# Designing a helical minibinder against a bacterial bS18 acetyltransferase

A binder for this site on the bacterial [ribosomal protein bS18]-alanine N-acetyltransferase has to satisfy several kinds of chemistry at once. Carboxylates lie among exposed aromatic rings, and nearby a strand offers backbone groups for hydrogen bonding. Covering such a surface displaces water, so the polar groups that become buried need new partners.

The target sequence is: MTRVASPADLDAIMAVEQASFDTSRQWSRTSWAEEISPADHRLTLVAGEDEVAAVATFHGFDVADLDRIMVTPAARGQGLAVGLLSRGIDWARSRGCHTMMLEVRRDNDPAISLYQRFGFETISQRPNYYGGGVDALVMSVDLPATTTEENHV

The starting design, a helical minibinder of 67 residues, is: MKRLEEMTQDELVEYYREEAAVRSAEYLEAVESGRASEEEVREARDALLDALGFLRKYQRGRDARRQ

The predicted pose of the binder on its target:
């Protein structure tokens, strides 16, 4: 189940962070505490069955950004990332964002495939951004204005 | 100089630090002048918050790598 994060989720989010990234890439507890405080221009979502197993965070005004998305190894393959991204895109549209952007490791084929299914296309790359010769791909998707409500028949 | 999409982490942090400084000055001028409309003040505030959001994003990436 995907829902908006609350301050009570901080410990669980840190556990997902620690399970998802090596130490050199982890966000601090202070950073996550700030991220999950309420604000109109950002959204943090959590997902999982009995406990939080996936997290995504977004921000933006006219251009939205997917700042981080992570799923514990044990919970991968269950559609959690699809649900997080779908709801984040809906949020961005509801704010009037015309574009969503993200950065992803060039060697992360599963993530790139997921983003391509949502219509993201590579628009640039940042050489050696992640170190060890690993480039970042910069990807973008257009978010056209929502159609009228009578579309739901 | 560089396109935003080609910048390194350190360059992105510096870029958004400068953007935040510029947007902060613009926001303060809008508030202090008394001439800006409510909409203009809100737009300046939103531009500042946007710059701060990206600054925080890229600072977190850089800080993690320095641990």
């Amino acid at each position: 189940m995907t829902r908006v994060a609350s301050p009570a989720d901080l410990d669980a989010i840190m556990a997902v962070e620690q399970a998802s990234f090596d130490t050199s890439r982890q966000w601090s507890r202070t950073s996550w505490a700030e991220e999950i405080s309420p604000a109109d221009h950002r959204l943090t979502l959590v997902a999982g069955e009995d406990e939080v197993a996936a997290v995504a965070t977004f921000h933006g005004f006219d251009v939205a950004d997917l700042d981080r998305i992570m799923v514990t190894p044990a919970a991968r393959g269950q559609g959690l990332a699809v649900g997080l991204l779908s709801r984040g895109i809906d949020w961005a549209r509801s704010r009037g964002c015309h574009t969503m952007m993200l950065e992803v490791r060039r060697d992360n084929d599963p993530a790139i495939s997921l983003y391509q299914r949502f219509g993201f296309e590579t628009i640039s790359q940042r050489p050696n951004y992640y170190g060890g010769g690993v480039d970042a791909l910069v990807m973008s998707v257009d978010l056209p204005a929502t159609t009228t409500e009578e579309n739901h028949v | 100089m560089k396109r935003l999409e080609e910048m390194t982490q350190d360059e992105l942090v510096e870029y958004y630090r400068e953007e935040a400084a510029v947007r902060s000055a613009e926001y303060l001028e809008a508030v202090e002048s008394g001439r800006a409309s409510e909409e203009e003040v809100r737009e300046a505030r939103d531009a500042l918050l946007d710059a701060l959001g990206f600054l925080r994003k890229y600072q977190r990436g850089r800080d993690a790598r320095r641990q």

Every structure and binding outcome here is computed, and none is measured. Each round makes one mutation in the template, meaning the best design so far, and compares the variant with it.

At the outset, the binder's first helix and the following loop meet target S124 and R126, while its second helix touches R126 and Y129. The third helix runs past target F61 and H59, over the acidic D65 and E103, and on toward W27 and R25.

## The basic residues of the third helix

In round 1, R60->E merits a look because it is predicted to impair binding. Binder R60, late in the third helix, rests against target W27 and S31 and forms salt bridges with E34 and E35. Glutamate puts a negative charge in front of those carboxylates, probably turning attraction into repulsion. The variant cannot be placed on the target with confidence, and the template stays.

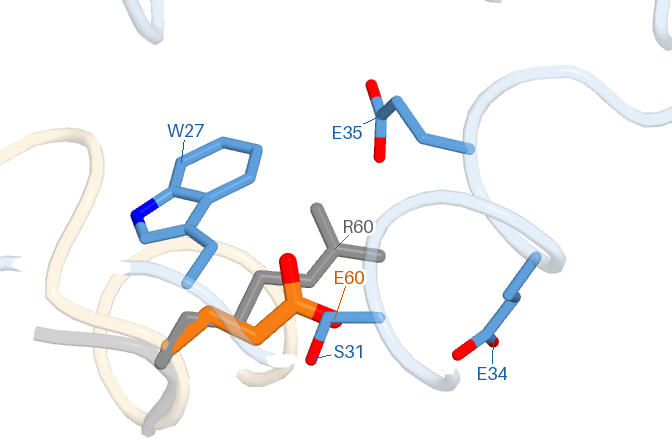
R60->E is overlaid on the template's pose near target W27, S31, E34 and E35, with the old side chain gray, the new one orange and target residues blue. Throughout, dashed lines are the polar contacts of just the one model drawn; a bond that most other predictions lack is treated as absent in the text.

With R65->G in place in round 2, the target is predicted to be engaged about as well as by the template. Binder R65, at the end of the same helix, hydrogen-bonds to the backbone of target Y129. Glycine gives this up but makes a backbone-to-backbone hydrogen bond with target S24, which may compensate. The template keeps its arginine.

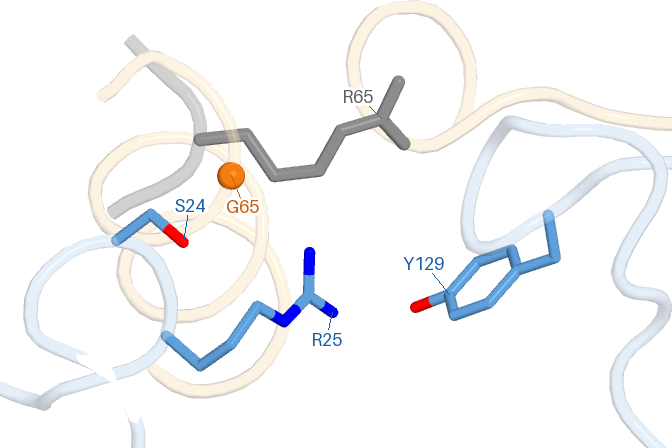
R65->G is shown with target S24, R25 and Y129.

Were the binder to take on R60->F, as in round 3, the predicted result would be a large loss of binding. A phenyl ring could in principle lie against target W27, but it cannot replace the arginine's salt bridges to E34 and E35. No reliable binding mode emerges, and the mutation is dropped.

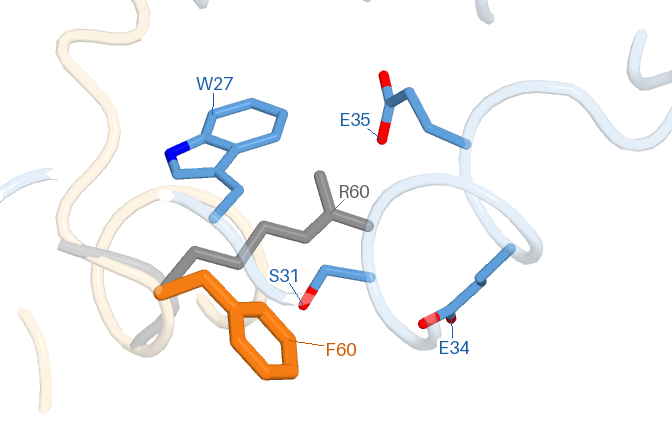
R60->F is overlaid on the template's pose beside target W27, S31, E34 and E35.

K57->R, in round 4, is likely a setback for predicted binding. Binder K57 lies against target D65 and forms salt bridges with both D65 and E103. Arginine preserves the charge, yet the variant's placement is uncertain. Its broad, flat guanidinium group may fit between these acids less well than the compact ammonium group of lysine, which is retained.

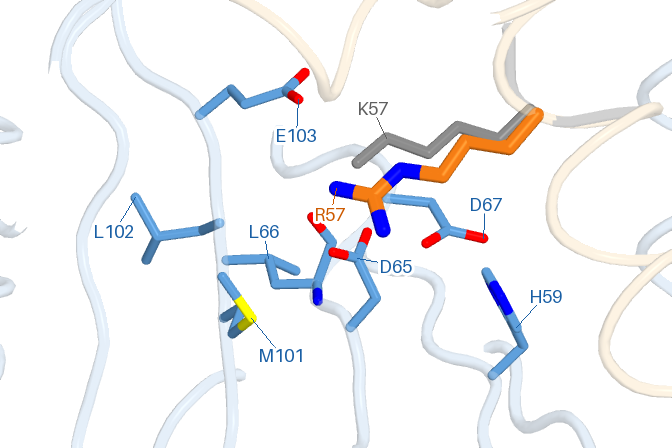
K57->R is overlaid on the template's pose among target residues including H59, D65, D67 and E103.

Round 5 tests R60->Y, which is instructive because it is predicted to weaken binding. Tyrosine has a hydroxyl to offer target E34 or E35 but no positive charge, and the model finds no dependable arrangement for the complex. Acidic and aromatic replacements alike fall short of binder R60, suggesting that its charge matters here. The template is unchanged.

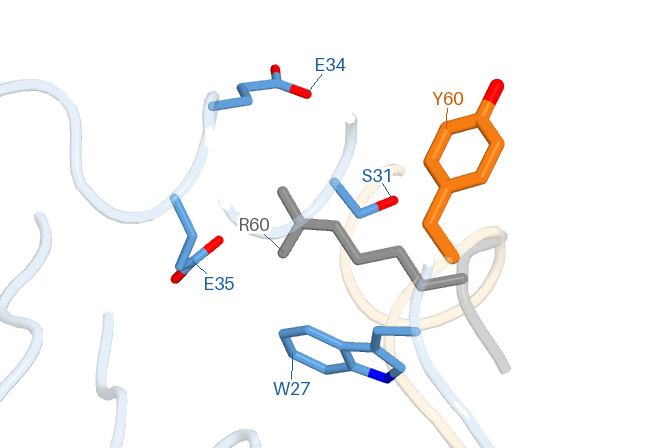
R60->Y is overlaid on the template's pose near target W27, S31, E34 and E35.

## The second helix and the target's acidic surface

With Q9->W in round 6, the binder is expected to engage the target less well than the template does. Binder Q9, near the start of the second helix, leans against target Y129. Tryptophan offers more surface to that ring, but the resulting pose is unreliable. The rigid indole may be too bulky for the space, and Q9 stays.

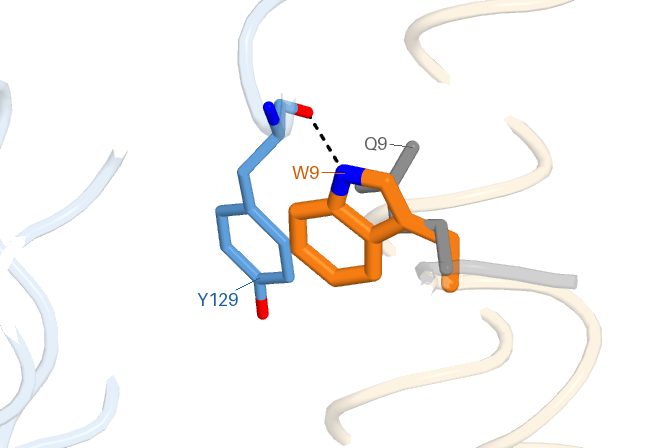
Q9->W is shown beside target Y129.

Adopting R56->P in round 7 would bring a large predicted loss of binding. Binder R56 forms a salt bridge with target E34, although it also lies close to the like charge of target R42. Proline removes the bridge and, lacking an amide hydrogen, probably distorts the third helix just before binder K57 and R60. The variant has no well-defined position on the target and is set aside.

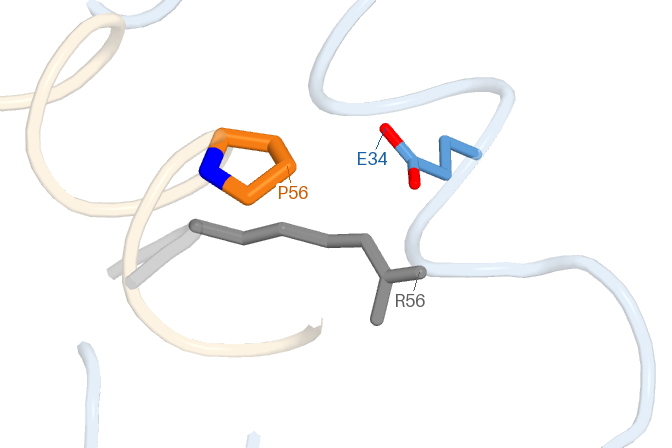
R56->P is overlaid on the template's pose near target E34.

R56->V, in round 8, is likely a major setback, with much weaker predicted binding and again no trustworthy pose. Valine cannot pair with target E34, and its branching next to the backbone makes it a poor helix former. Either loss of charge or a less stable helix could be responsible. Binder R56 remains.

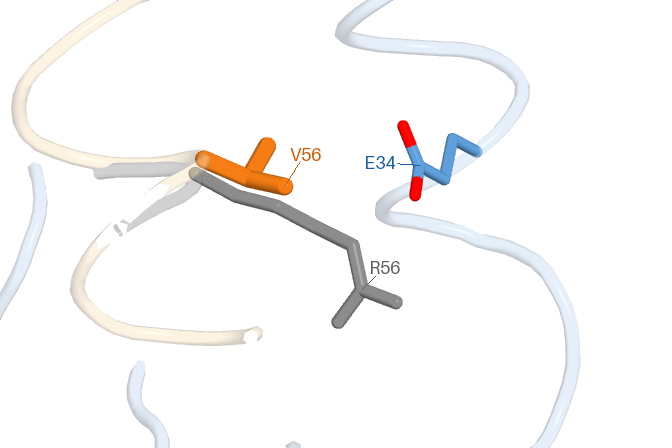
R56->V is overlaid on the template's pose near target E34.

L12->E deserves attention in round 9 because it is predicted to impair binding severely. Binder L12, in the second helix, sits against target R126. Glutamate might seem a natural partner for arginine, but the variant does not settle convincingly on the target. Leucine probably covers the hydrocarbon part of R126, where a carboxylate would be costly to bury, and it is kept.

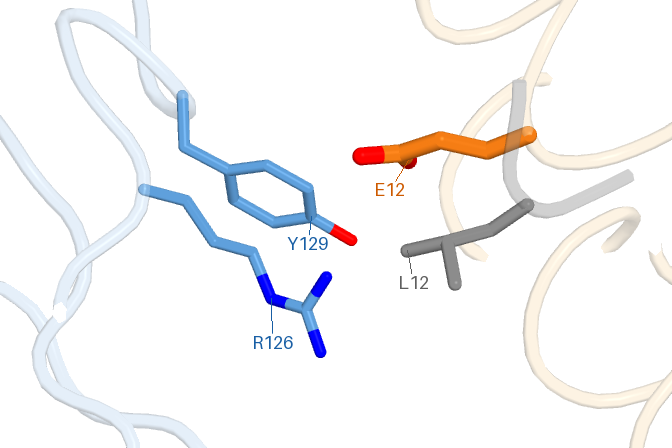
L12->E is overlaid on the template's pose beside target R126 and Y129.

With R56->K in round 10, predicted engagement is about level with the template's. The salt bridge to target E34 disappears and the lysine makes no persistent contact with the target, so that bridge appears dispensable. What lysine shares with arginine, and proline and valine lack, is a positive charge and a liking for helices. Either may be what binder position 56 needs. The template retains R56.

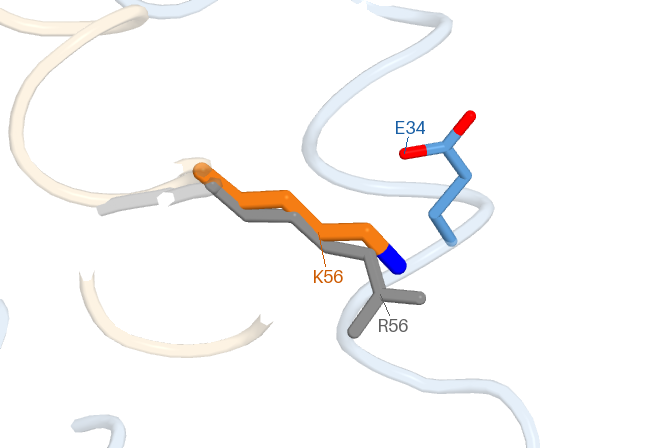
R56->K is shown with target E34.

If the binder took on K57->L, the mutation of round 11, binding would be expected to decline. Leucine supplies hydrocarbon but leaves target D65 and E103 without their salt-bridge partner, and the pose becomes uncertain. Together with the arginine variant, this suggests that both the charge and the shape of binder K57 count. It stays in the template.

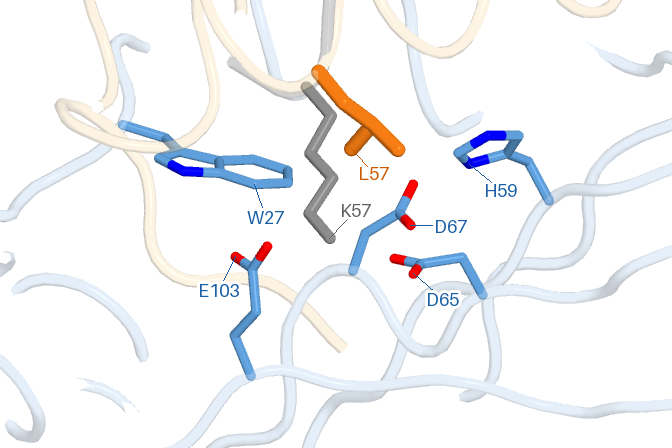
K57->L is overlaid on the template's pose among target W27, H59, D65, D67 and E103.

## The strand around target R126 and the acidic pair

E5->L, in round 12, is likely an improvement in predicted binding. Binder E5, in the first helix, touches only target S124. Leucine keeps that contact and reaches target I123, while its backbone hydrogen-bonds to S124 and R126. A nonpolar side chain plausibly nestles against the isoleucine and brings the main chain within bonding distance of the strand. This variant becomes the template.

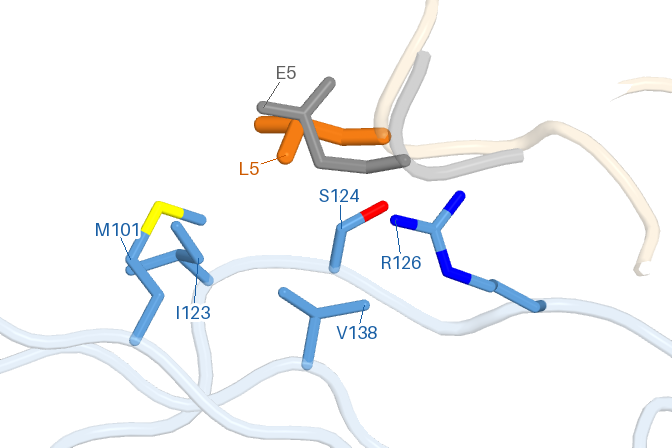
E5->L is shown with target M101, I123, S124, R126 and V138.

M7->Y is of interest in round 13 because it leaves predicted binding essentially unmoved. Binder M7, in the loop after the first helix, hydrogen-bonds to target R126 through its backbone, and tyrosine does the same. A main-chain contact can survive a change of side chain, which probably explains the tolerance. The template keeps M7.

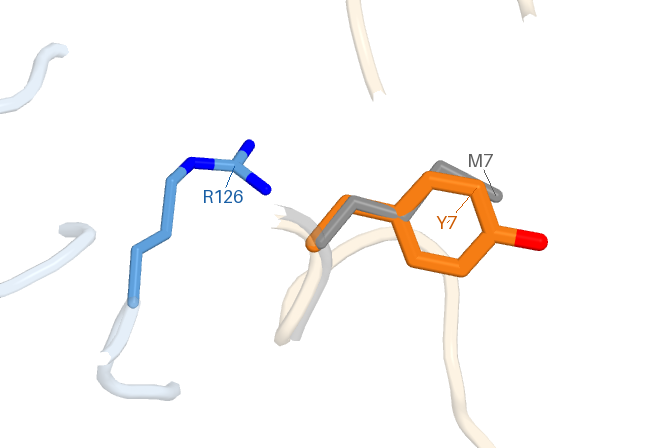
M7->Y is shown beside target R126.

With L5->R in round 14, the target is predicted to be engaged far less well than by the template. Arginine still touches target I123 and S124 and keeps the backbone hydrogen bond to S124, but the one to R126 is lost. A hydrogen bond gained between binder R65 and the backbone of target Y129 does not offset the loss. Since both glutamate and arginine trail leucine, this spot seems to prefer a nonpolar residue, and L5 stays.

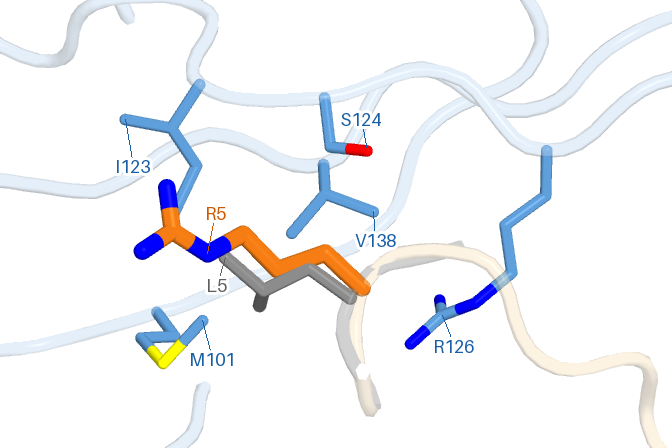
L5->R is shown with target M101, I123, S124, R126 and V138.

Were the current template to take on K57->R, revisited in round 15, the result would be a large drop in predicted binding. Binder K57 now touches target D67 as well as D65, while still pairing with D65 and E103. Arginine again leaves the placement in doubt. The same direction of effect in two backgrounds supports a close fit for lysine, which is retained.

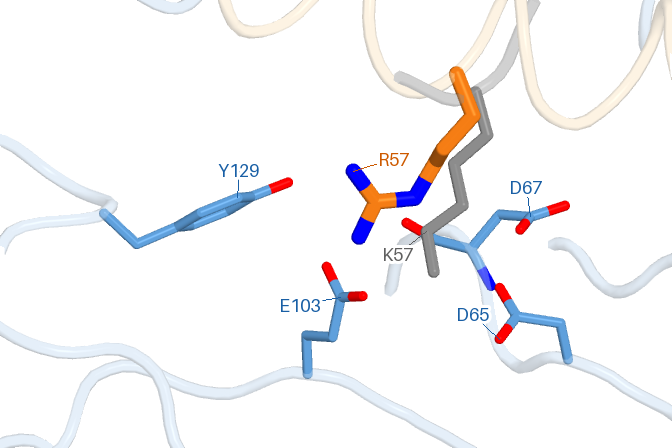
K57->R is shown with target D65, D67, E103 and Y129.

L12->G, in round 16, is likely a severe setback for modelled binding. Glycine removes the side chain that lies against target R126 and may also loosen the binder's second helix. No credible pose results. Like glutamate, it deprives the position of nonpolar bulk, the simplest explanation for both outcomes, and the template keeps L12.

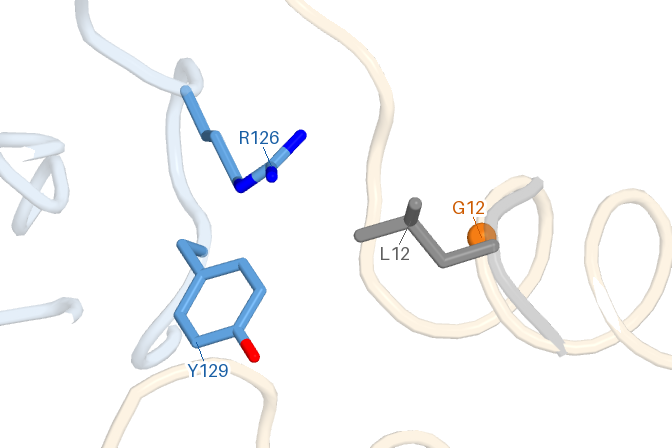
L12->G is overlaid on the template's pose beside target R126 and Y129.

## The surfaces around target H59, F61 and Y129

G53->Y is worth examining in round 17 because it is predicted to improve binding. Binder G53, in the middle of the third helix, only grazes target H59. Tyrosine lies against H59, D65 and D67 and hydrogen-bonds to both aspartates. Its ring apparently fills vacant space, while its hydroxyl gives the carboxylates a polar partner.

The surrounding contacts shift too. Binder D50 gains a hydrogen bond to target H59, binder R60 a salt bridge to target D67, and binder R65 a hydrogen bond to the backbone of target N128. Meanwhile, binder F54 loses contact with H59, binder K57 no longer nestles against D65, and R60 gives up a hydrogen bond to the backbone of target S31. The benefit may therefore extend beyond the ring's own contacts. The variant is the new template.

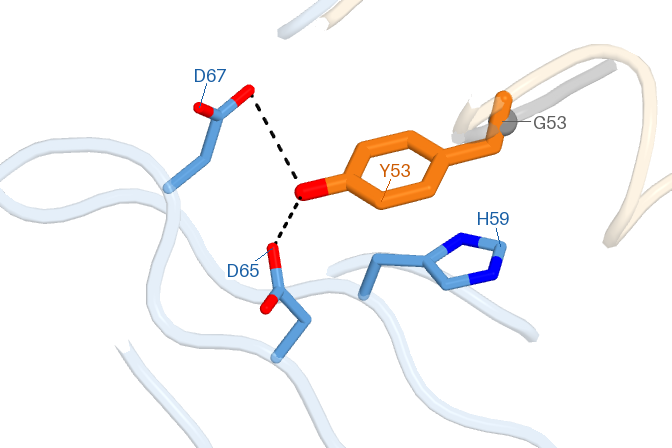
G53->Y is shown with target H59, D65 and D67.

With D46->E in round 18, the binder is predicted to engage the target about as well as the template does. Both acids rest against target F61 from the third helix, so the extra methylene finds no new partner. The hydrogen bond from binder R65 to the backbone of target N128 is lost without evident cost. D46 is kept.

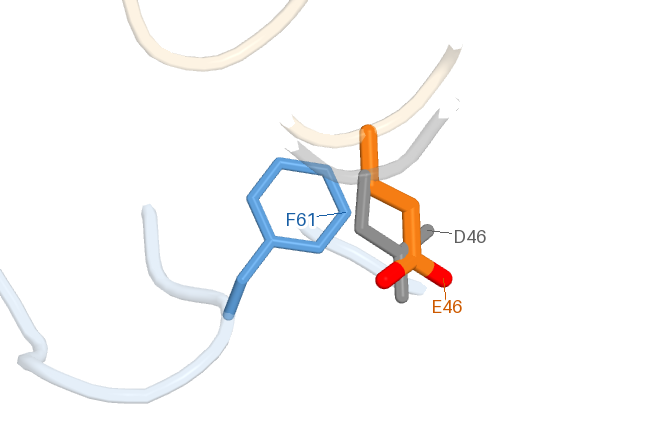
D46->E is shown beside target F61.

Introducing Q9->L in round 19 would bring a predicted improvement in binding. Leucine meets target Y129 just as glutamine does, while elsewhere binder A64 gains contact with target R25 and binder Y58 stops resting against target E103. These contacts alone do not explain the gain. A moderately sized nonpolar group may suit the tyrosine ring better than either a polar amide or the bulky tryptophan tried earlier. The mutation is carried forward.

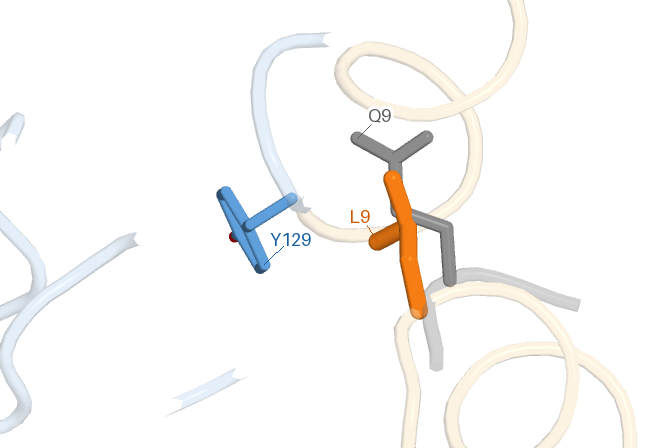
Q9->L is shown beside target Y129.

## What the target asks of a binder

The best design carries E5->L/Q9->L/G53->Y. It is predicted to bind far better than the starting design, and its interface is modelled with confidence.

Its sequence is: MKRLLEMTLDELVEYYREEAAVRSAEYLEAVESGRASEEEVREARDALLDALYFLRKYQRGRDARRQ

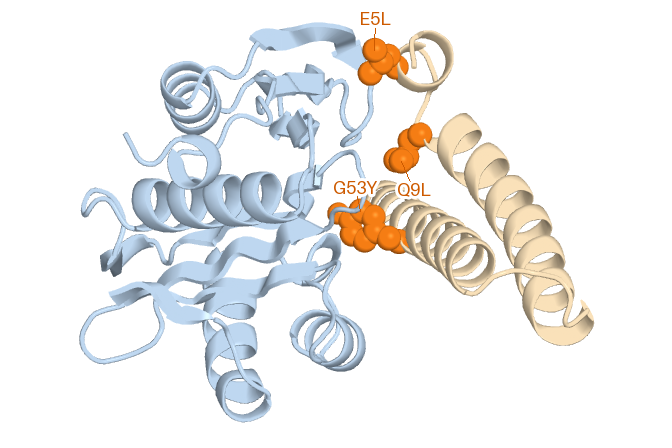
The final complex is shown with the target in pale blue, the binder in pale orange and the side chains that differ from the start as orange spheres.

Along the target's I123 to Y129 stretch, the predictions favor medium-sized nonpolar side chains: leucine at binder position 5 against I123, at 9 against Y129 and at 12 against R126. These accompany hydrogen bonds from the backbone of binder residues 4, 5 and 7 to target R126. Charge at 5, tryptophan at 9, and glutamate or glycine at 12 are disfavored.

Over the acidic surface, they favor tyrosine at binder position 53, covering target H59 and hydrogen-bonding to D65 and D67, and lysine at 57, pairing with D65 and E103. Arginine is preferred at 60, where it finally lies against target W27 and pairs with D67. Arginine or leucine at 57, and acidic or aromatic residues at 60, are best avoided.

Binder position 56 appears to need a basic, helix-friendly residue, with proline and valine strongly disfavored. Positions 7, 46 and 65 each tolerate the one substitution tried. Overall, the predictions favor an intact third helix that presents well-fitted cations and a tyrosine to the target's acids, with leucines covering the neighboring strand and loop.